# Designing a minibinder for MsrB

The target is peptide methionine sulfoxide reductase MsrB.

Target sequence: MKGYKIGRFTGVLGLILAFSFQSCAQQNSSSENKKSLKDRTFEVKKTEAEWKEILSPLEFKVLREAGTERAFTGKYNDFKKDGVFVCNGCKTELFSSETKYESGTGWPSFYKPLHDENVLEVKDRSLGMVRTEVVCASCGGHLGHVFEDGPKPTGLRYCLNSAALDFKENKD

Starting binder: EEPLSPEEAERLREEFRAILERLLARAERSGNREAIEAIQQALQRIDDPSIDSAEQLLAVIEEAMRLFI

A model of the two together, with the target as the first chain:
Amino acid sequence: MKGYKIGRFTGVLGLILAFSFQSCAQQNSSSENKKSLKDRTFEVKKTEAEWKEILSPLEFKVLREAGTERAFTGKYNDFKKDGVFVCNGCKTELFSSETKYESGTGWPSFYKPLHDENVLEVKDRSLGMVRTEVVCASCGGHLGHVFEDGPKPTGLRYCLNSAALDFKENKD
Amino acid sequence: EEPLSPEEAERLREEFRAILERLLARAERSGNREAIEAIQQALQRIDDPSIDSAEQLLAVIEEAMRLFI
């Protein structure tokens, strides 16, 4: 289990997070956020059953119930290939690897979307503070939040769940 | 879950402390008071000897880290 020379905490955190912390504590908050997003009109619409057919349980929890994957467990956290990150639900192009950077937060981070029109930014007051939620503009899927503590040139940090994303590698 | 060995627990505390200190510096630069307070509480709890399983230690920092996603 881990803990060899490869990554001091990565193996431990990944294993323990996957097993221990996926329980029920987040369901109620995610439910309420998801219902609010269902009141919006989106180009891509699917029923809950249709989403569950194409999304794993974690992907559904994140994209459709506004859940959050555990830090350091997502496949794109340490990911370095060149290409385009798309919405895992509807495949809309969202972020380029060119704007991906290491934020030290345990989640994949970008300083700018690939196409501004493909993300929506919505005020979120759910944790006793104001954050700005980032959702896919095409299907309404929850991606994460954007913060103003990011690097130049934008000063922004789009901090996203790997489970909300799929990756299209650049050819050549 | 089972307690870690004292050696494993201390290694995990040091790694988590390092993560929390970087996040604290980020929160201080941005003036995020709620994050600052949550991280300071997590830093105190990470050193509590009664918190000695990997699950308990992860729970301590996860609450603070959720403010950054």

All structures and binding effects here, however plausible, are computed rather than measured.

## Design 1: Ala54Gly

Binder Ala54, in helix 3, grazes target Ile16. Compared with the starting binder, Ala54Gly is predicted to preserve affinity. Glycine still grazes Ile16, suggesting that the methyl group contributes little. The starting binder stays.

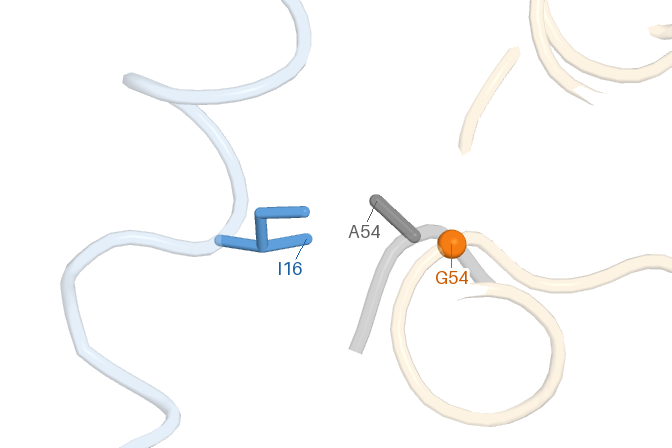
Ala54Gly beside target Ile16, with the old side chain gray, the new one orange and target residues blue. Each close-up shows one of several predicted models, with close polar atoms joined by dashes; the discussion ignores those that don't recur across predictions.

## Design 2: Arg26Met

Binder Arg26, in helix 1, forms a salt bridge with target Asp149 and hydrogen-bonds to the target backbone, but lies near the target's positive Arg157. With Arg26Met, the target is expected to be held more tightly. Methionine rests against target Thr105 and Asp149; relief from charge repulsion probably outweighs the lost polar bonds. This becomes the best design so far.

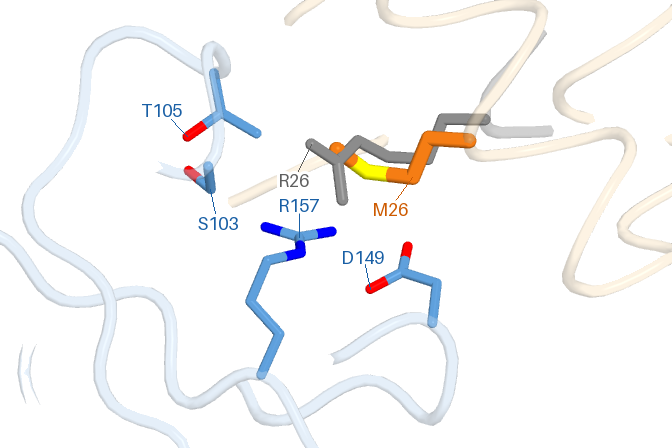
Arg26Met with target Ser103, Thr105, Asp149 and Arg157.

## Design 3: Phe68Ile

Binder Phe68, in helix 3, hydrogen-bonds through its backbone to target Arg157. In the model, Phe68Ile makes the binder less sticky. The binder shifts, and isoleucine keeps that bond while adding contact with target Thr105 and Trp107, so the contacts do not explain the loss. Phe68 stays.

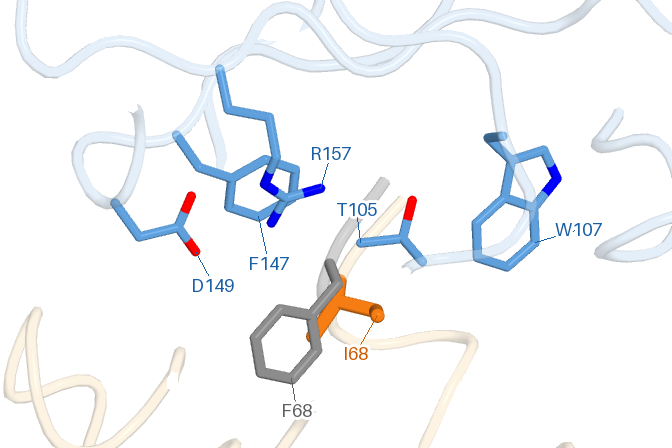
Phe68Ile with target Thr105, Trp107 and Arg157.

## Design 4: Glu1Phe/Glu34Ala/Ala54Val

Binder Glu1 has no lasting target contact, Glu34 in helix 2 touches target Met129, and Ala54 grazes target Ile16. The predicted effect on binding is neutral. Valine sits more fully against Ile16, alanine loses Met129, and phenylalanine finds no partner. These changes may be minor or may cancel; none is kept.

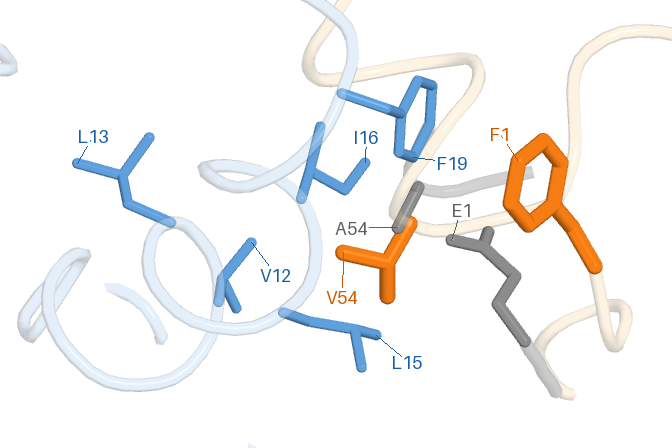
Ala54Val and Glu1Phe with target Val12, Leu13 and Ile16.

## Design 5: Ile19Val/Glu34Pro/Met65Ala

Binder Ile19, in helix 1, touches target Phe72, and Glu34 touches target Met129. Met65, in helix 3, spans target Ala71, Phe72 and Trp107. Predicted recognition is poorer than in the best design so far. Valine keeps Phe72, proline loses Met129, and alanine retains only Trp107. Thinner packing or proline's strain on helix 2 could be responsible, and the set is dropped.

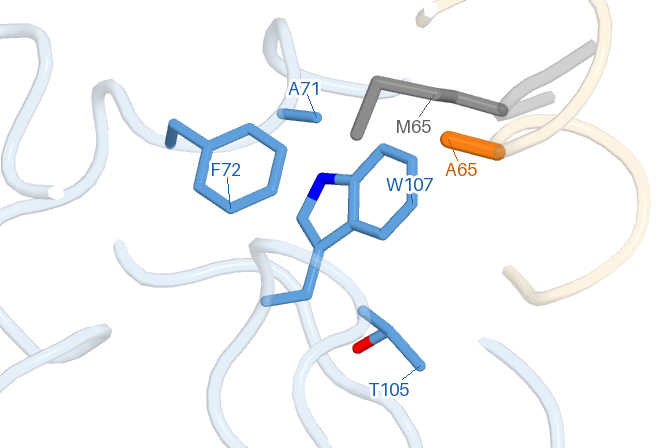
Met65Ala with target Ala71, Phe72 and Trp107.

## Design 6: Glu62Asp

Binder Glu62, in helix 3, lies against target Arg70 and forms a salt bridge with it. Glu62Asp is predicted to leave affinity about unchanged. The shorter aspartate loses the packing but keeps the bridge, so charge seems to matter more than length. Glu62 stays for now.

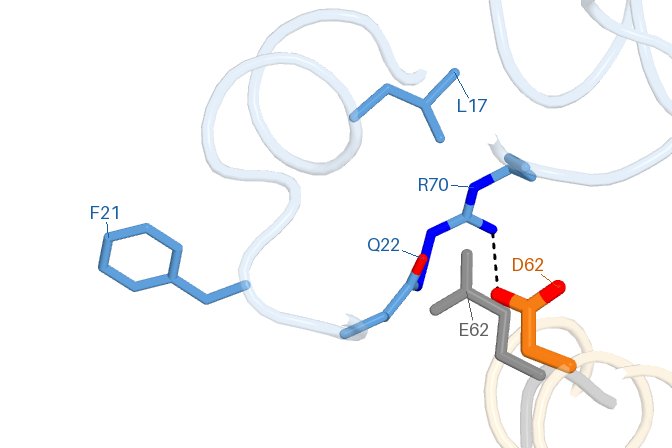
Glu62Asp with target Arg70.

## Design 7: Glu62Asp/Arg66Ile

Binder Glu62 pairs with target Arg70, while Arg66, a helical turn along, touches target Leu127. With both mutations, a tighter hold is expected. Aspartate keeps the bridge, and isoleucine nestles against target Thr68 and Leu127, its backbone bonded to target Arg131. Since Glu62Asp alone is neutral, isoleucine's nonpolar fit probably supplies the gain. Both are carried forward.

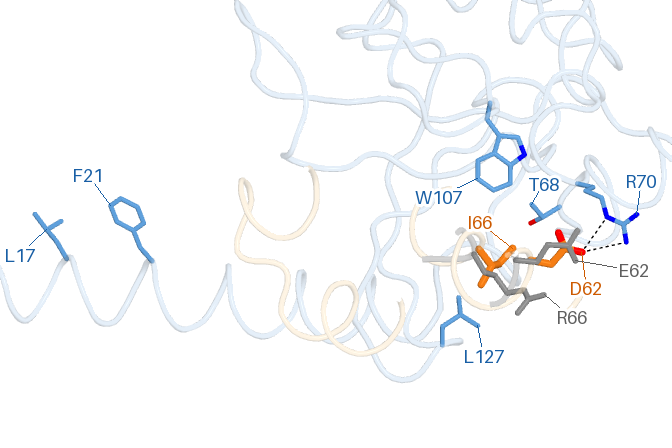
Arg66Ile and Glu62Asp with target Thr68, Arg70 and Leu127.

## Design 8: Arg22His/Ile61Phe

Binder Arg22, in helix 1, brushes target Phe72 and Gly104; Ile61, in helix 3, has no stable contact. This pair makes the modelled binder stickier. Histidine hydrogen-bonds to the backbone of target Ser103 and touches Gly104, while phenylalanine takes over Phe72 from binder Met65. Either the new bond or the aromatic pairing could help, and both mutations are kept.

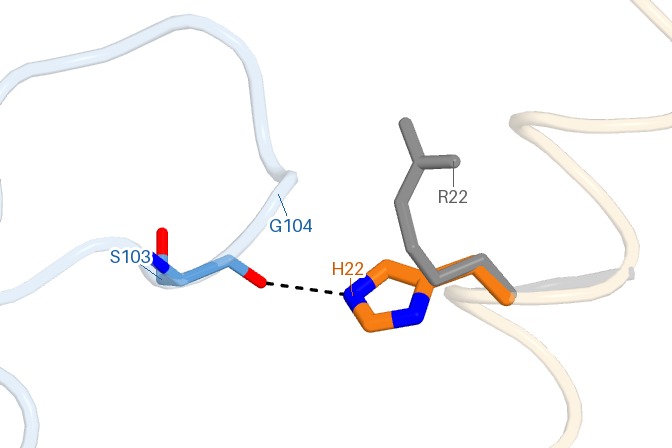
Arg22His with target Ser103 and Gly104, the old binder laid onto the new pose.

## Design 9: Glu63Phe/Ile69Tyr

Binder Glu63 does not engage the target. The terminal Ile69 sits among target Thr68, Trp107, Cys159 and Asn161, its backbone bonded to target Arg131 and His145. The computed effect on binding is strongly unfavorable. Phe63 finds no partner. Tyrosine gains hydrogen bonds to target Thr68, His142 and Asn161, but loses Cys159 and the His145 bond, and binder Ile66 loses its packing. The ring may be too large; the pair is discarded.

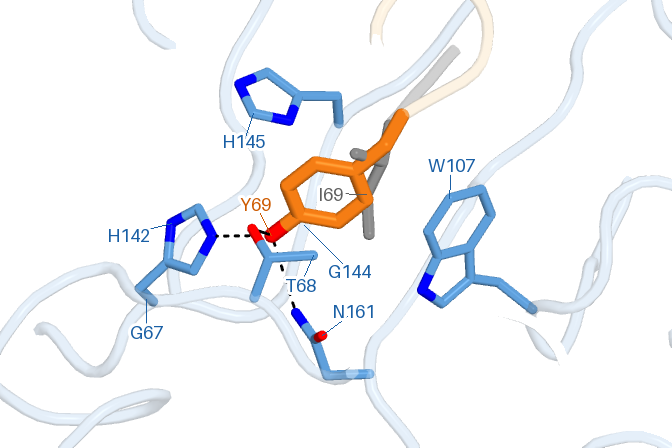
Ile69Tyr with target Thr68, Trp107, His142, His145 and Asn161.

## Design 10: Glu15Met/Met26Gln/Glu63Val

Binder Glu15, in helix 1, touches target Phe9, Met26 touches target Asp149, and Glu63 has no partner. This variant is predicted to recognize the target less well. Glutamine hydrogen-bonds to Asp149, while Met15 and Val63 make no lasting contact. Losing Phe9 or burying a polar group could explain the decline. None is kept.

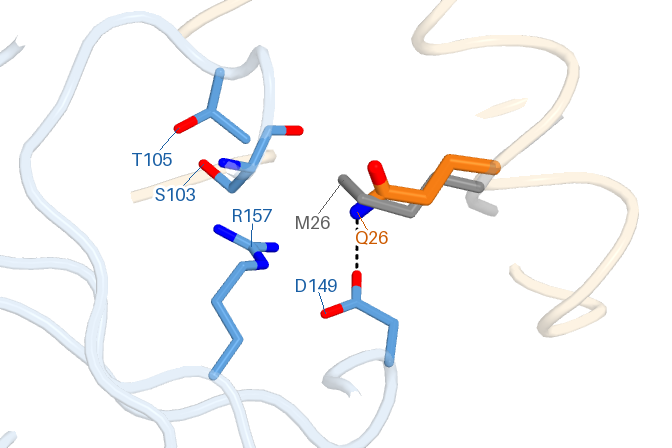
Met26Gln with target Thr105, Asp149 and Arg157.

## Design 11: Glu15Phe/Met65Trp

Binder Glu15 touches target Phe9, and Met65 now lies on target Thr105 and Trp107. The pair is predicted to reduce affinity sharply. Phe15 loses Phe9. Tryptophan reaches target Ala71, Phe72 and Trp107 and bonds to the Thr105 backbone, but binder Phe61 loses Phe72, which suggests crowding. Both mutations are dropped.

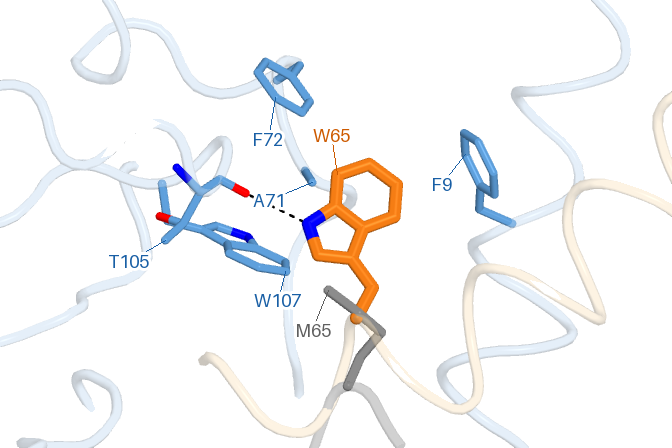
Met65Trp with target Ala71, Phe72, Thr105 and Trp107.

## Design 12: Met26Tyr/Ile66Asn

Binder Met26 touches target Asp149, and Ile66 rests on target Thr68 and Leu127. With these mutations, a much weaker hold is expected. Tyrosine adds a hydrogen bond to the Asp149 backbone, but asparagine keeps only its backbone bond to target Arg131. Lost nonpolar packing is a plausible cause, though tyrosine's bulk may contribute. Neither is retained.

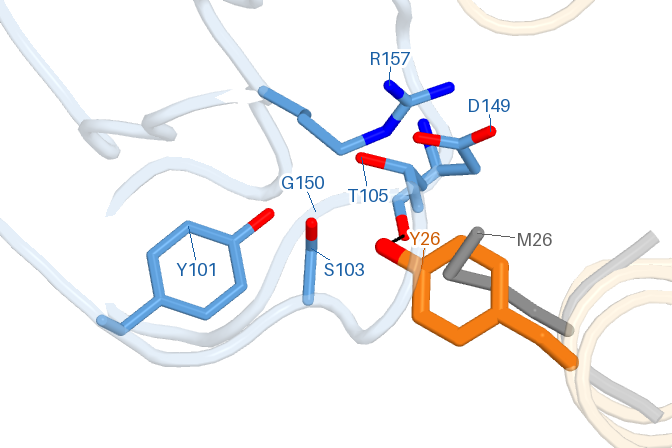
Met26Tyr with target Thr105, Asp149 and Arg157.

## Design 13: Leu4Ile/Glu63Gln

Neither binder Leu4, in the opening loop, nor Glu63 holds a target contact. In the model, the mutations leave the binder about as sticky as before. Both replacements are conservative and also lack partners, which likely explains the tolerance. The best design so far stands.

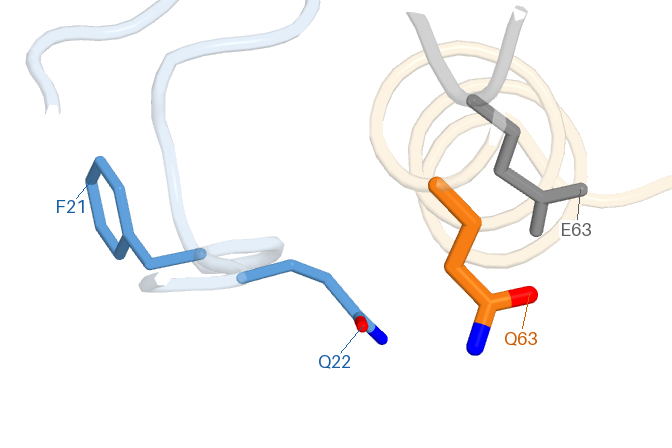
Glu63Gln with target Phe21 and Gln22.

## Design 14: Met26Trp/Met65Phe

Binder Met26 touches target Asp149; Met65 touches target Thr105 and Trp107. The predicted effect on binding is very unfavorable. Tryptophan adds target Arg157 and phenylalanine adds target Ala71 and Phe72, yet the binder shifts and its His22 loses target Ser103 and Gly104. The larger rings may pry that edge loose. The pair is discarded.

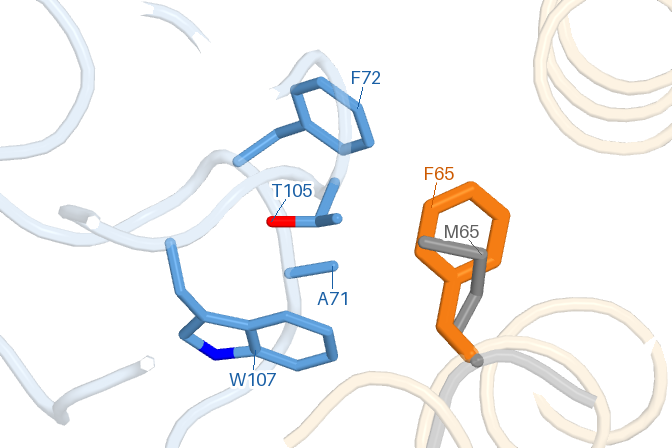
Met65Phe with target Ala71, Phe72, Thr105 and Trp107.

## Design 15: Leu67Asn/Ile69Tyr

Binder Leu67, in helix 3, rests on target Met129, and Ile69 sits by target Trp107 and Cys159. Predicted recognition is far poorer than in the best design so far. Asparagine only skims target Met129 and Phe147, tyrosine makes the same contacts as in Design 9, and binder Ile66 again loses its packing. The repetition implicates tyrosine, although it is never tested alone. Neither mutation is kept.

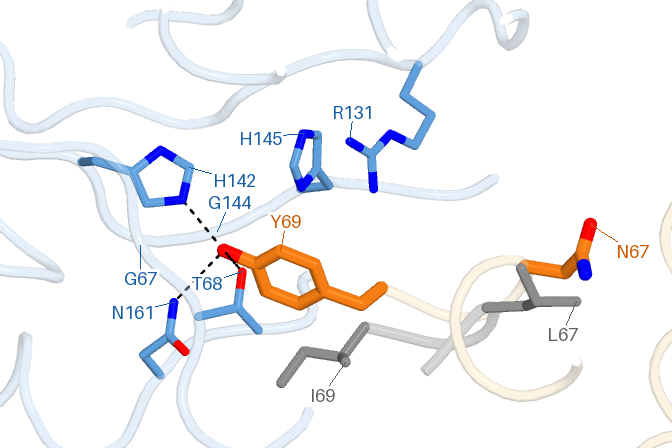
Ile69Tyr and Leu67Asn with target Thr68, Arg131, His142 and Asn161.

## Design 16: Ile66Thr/Phe68Glu

Binder Ile66 touches target Thr68 and Leu127, and the Phe68 backbone bonds to target Arg157. These mutations are predicted to reduce affinity greatly. The binder cannot be placed reliably, so its contacts are unknown; making two nonpolar positions polar may undermine this end of helix 3. Both are dropped.

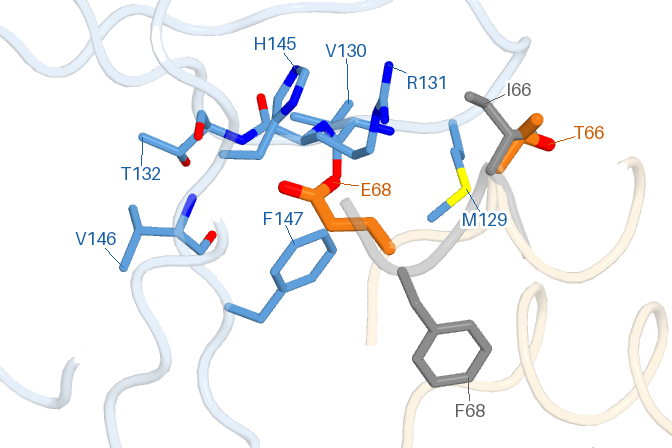
Ile66Thr and Phe68Glu laid onto the earlier design's pose, with target Met129, Arg131, His145 and Phe147.

## Design 17: Ile19Val/Leu58Trp/Met65Ala

Binder Ile19 touches target Phe72, Leu58 in helix 3 touches target Arg70, and Met65 touches target Thr105 and Trp107. With all three mutations, the target is expected to be held more tightly. Valine keeps Phe72, alanine keeps Trp107, and tryptophan spans target Phe9 and Arg70, partners that suit an aromatic ring. Ile19Val and Met65Ala also appear in the weaker Design 5, but here proline is absent and binder Phe61 covers Phe72, perhaps making methionine dispensable. All three are carried forward.

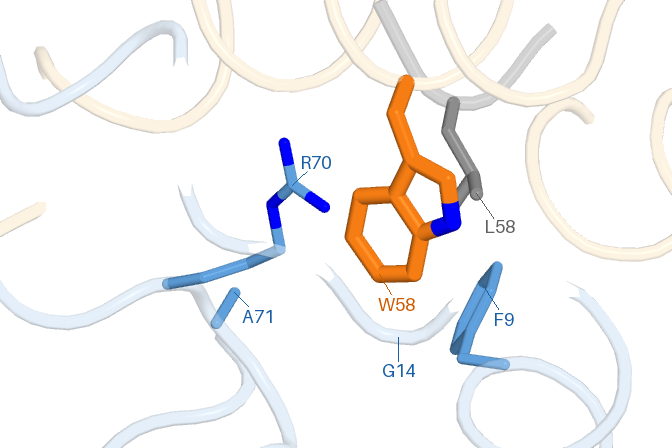
Leu58Trp with target Phe9, Arg70 and Ala71.

## Design 18: Phe61Val/Ala65Ile/Phe68Gln

Binder Phe61 touches target Phe72, Ala65 touches target Trp107, and the Phe68 backbone bonds to target Arg157. These mutations make the modelled binder far less sticky. Isoleucine keeps Trp107 and glutamine adds a hydrogen bond to Arg157, but valine loses Phe72. Removing two aromatic rings may be the cost, and the set is rejected.

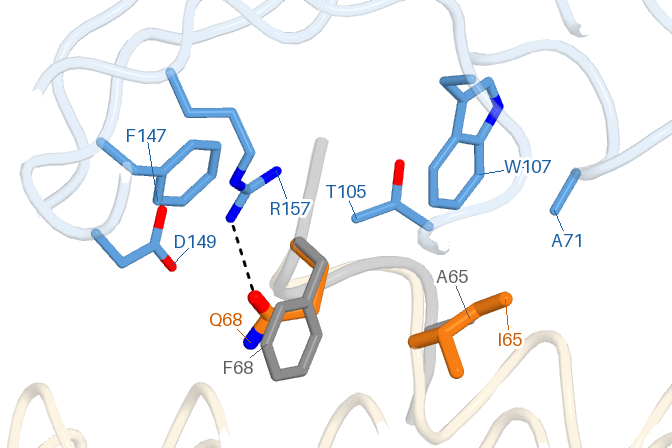
Phe68Gln and Ala65Ile with target Thr105, Trp107 and Arg157.

## What the predictions favor

Design 17 is the best overall, with a confidently modelled interface and much stronger predicted binding than the starting binder.

Final binder: EEPLSPEEAERLREEFRAVLEHLLAMAERSGNREAIEAIQQALQRIDDPSIDSAEQLWAVFDEAAILFI

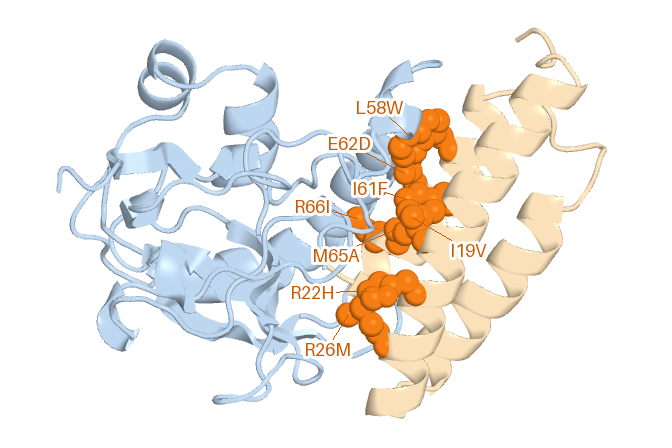
The final complex, with the target pale blue, the binder pale orange and side chains that differ from the start as orange spheres.

Helix 3 and the binder's terminus carry most of the interface. The predictions favor aromatic residues at 58 and 61, facing target Phe9, Arg70 and Phe72, and an acid at 62 for Arg70. They favor nonpolar Ile66 and Leu67 against target Leu127 and Met129, phenylalanine at 68, and a compact Ile69 beside target Trp107 and Cys159. Position 65 accommodates alanine or methionine.

On helix 1, the favored binder places Val19 on target Phe72, His22 at the backbone of target Ser103, and Leu23 and an uncharged Met26 on target Thr105.

The predictions argue against positive charge near target Arg157. They also discourage rings at binder positions 26, 65 and 69 and polar replacements at 66 through 68, though that evidence comes from combined mutations. Extra contacts alone are a poor guide, since several designs gain hydrogen bonds while losing predicted affinity.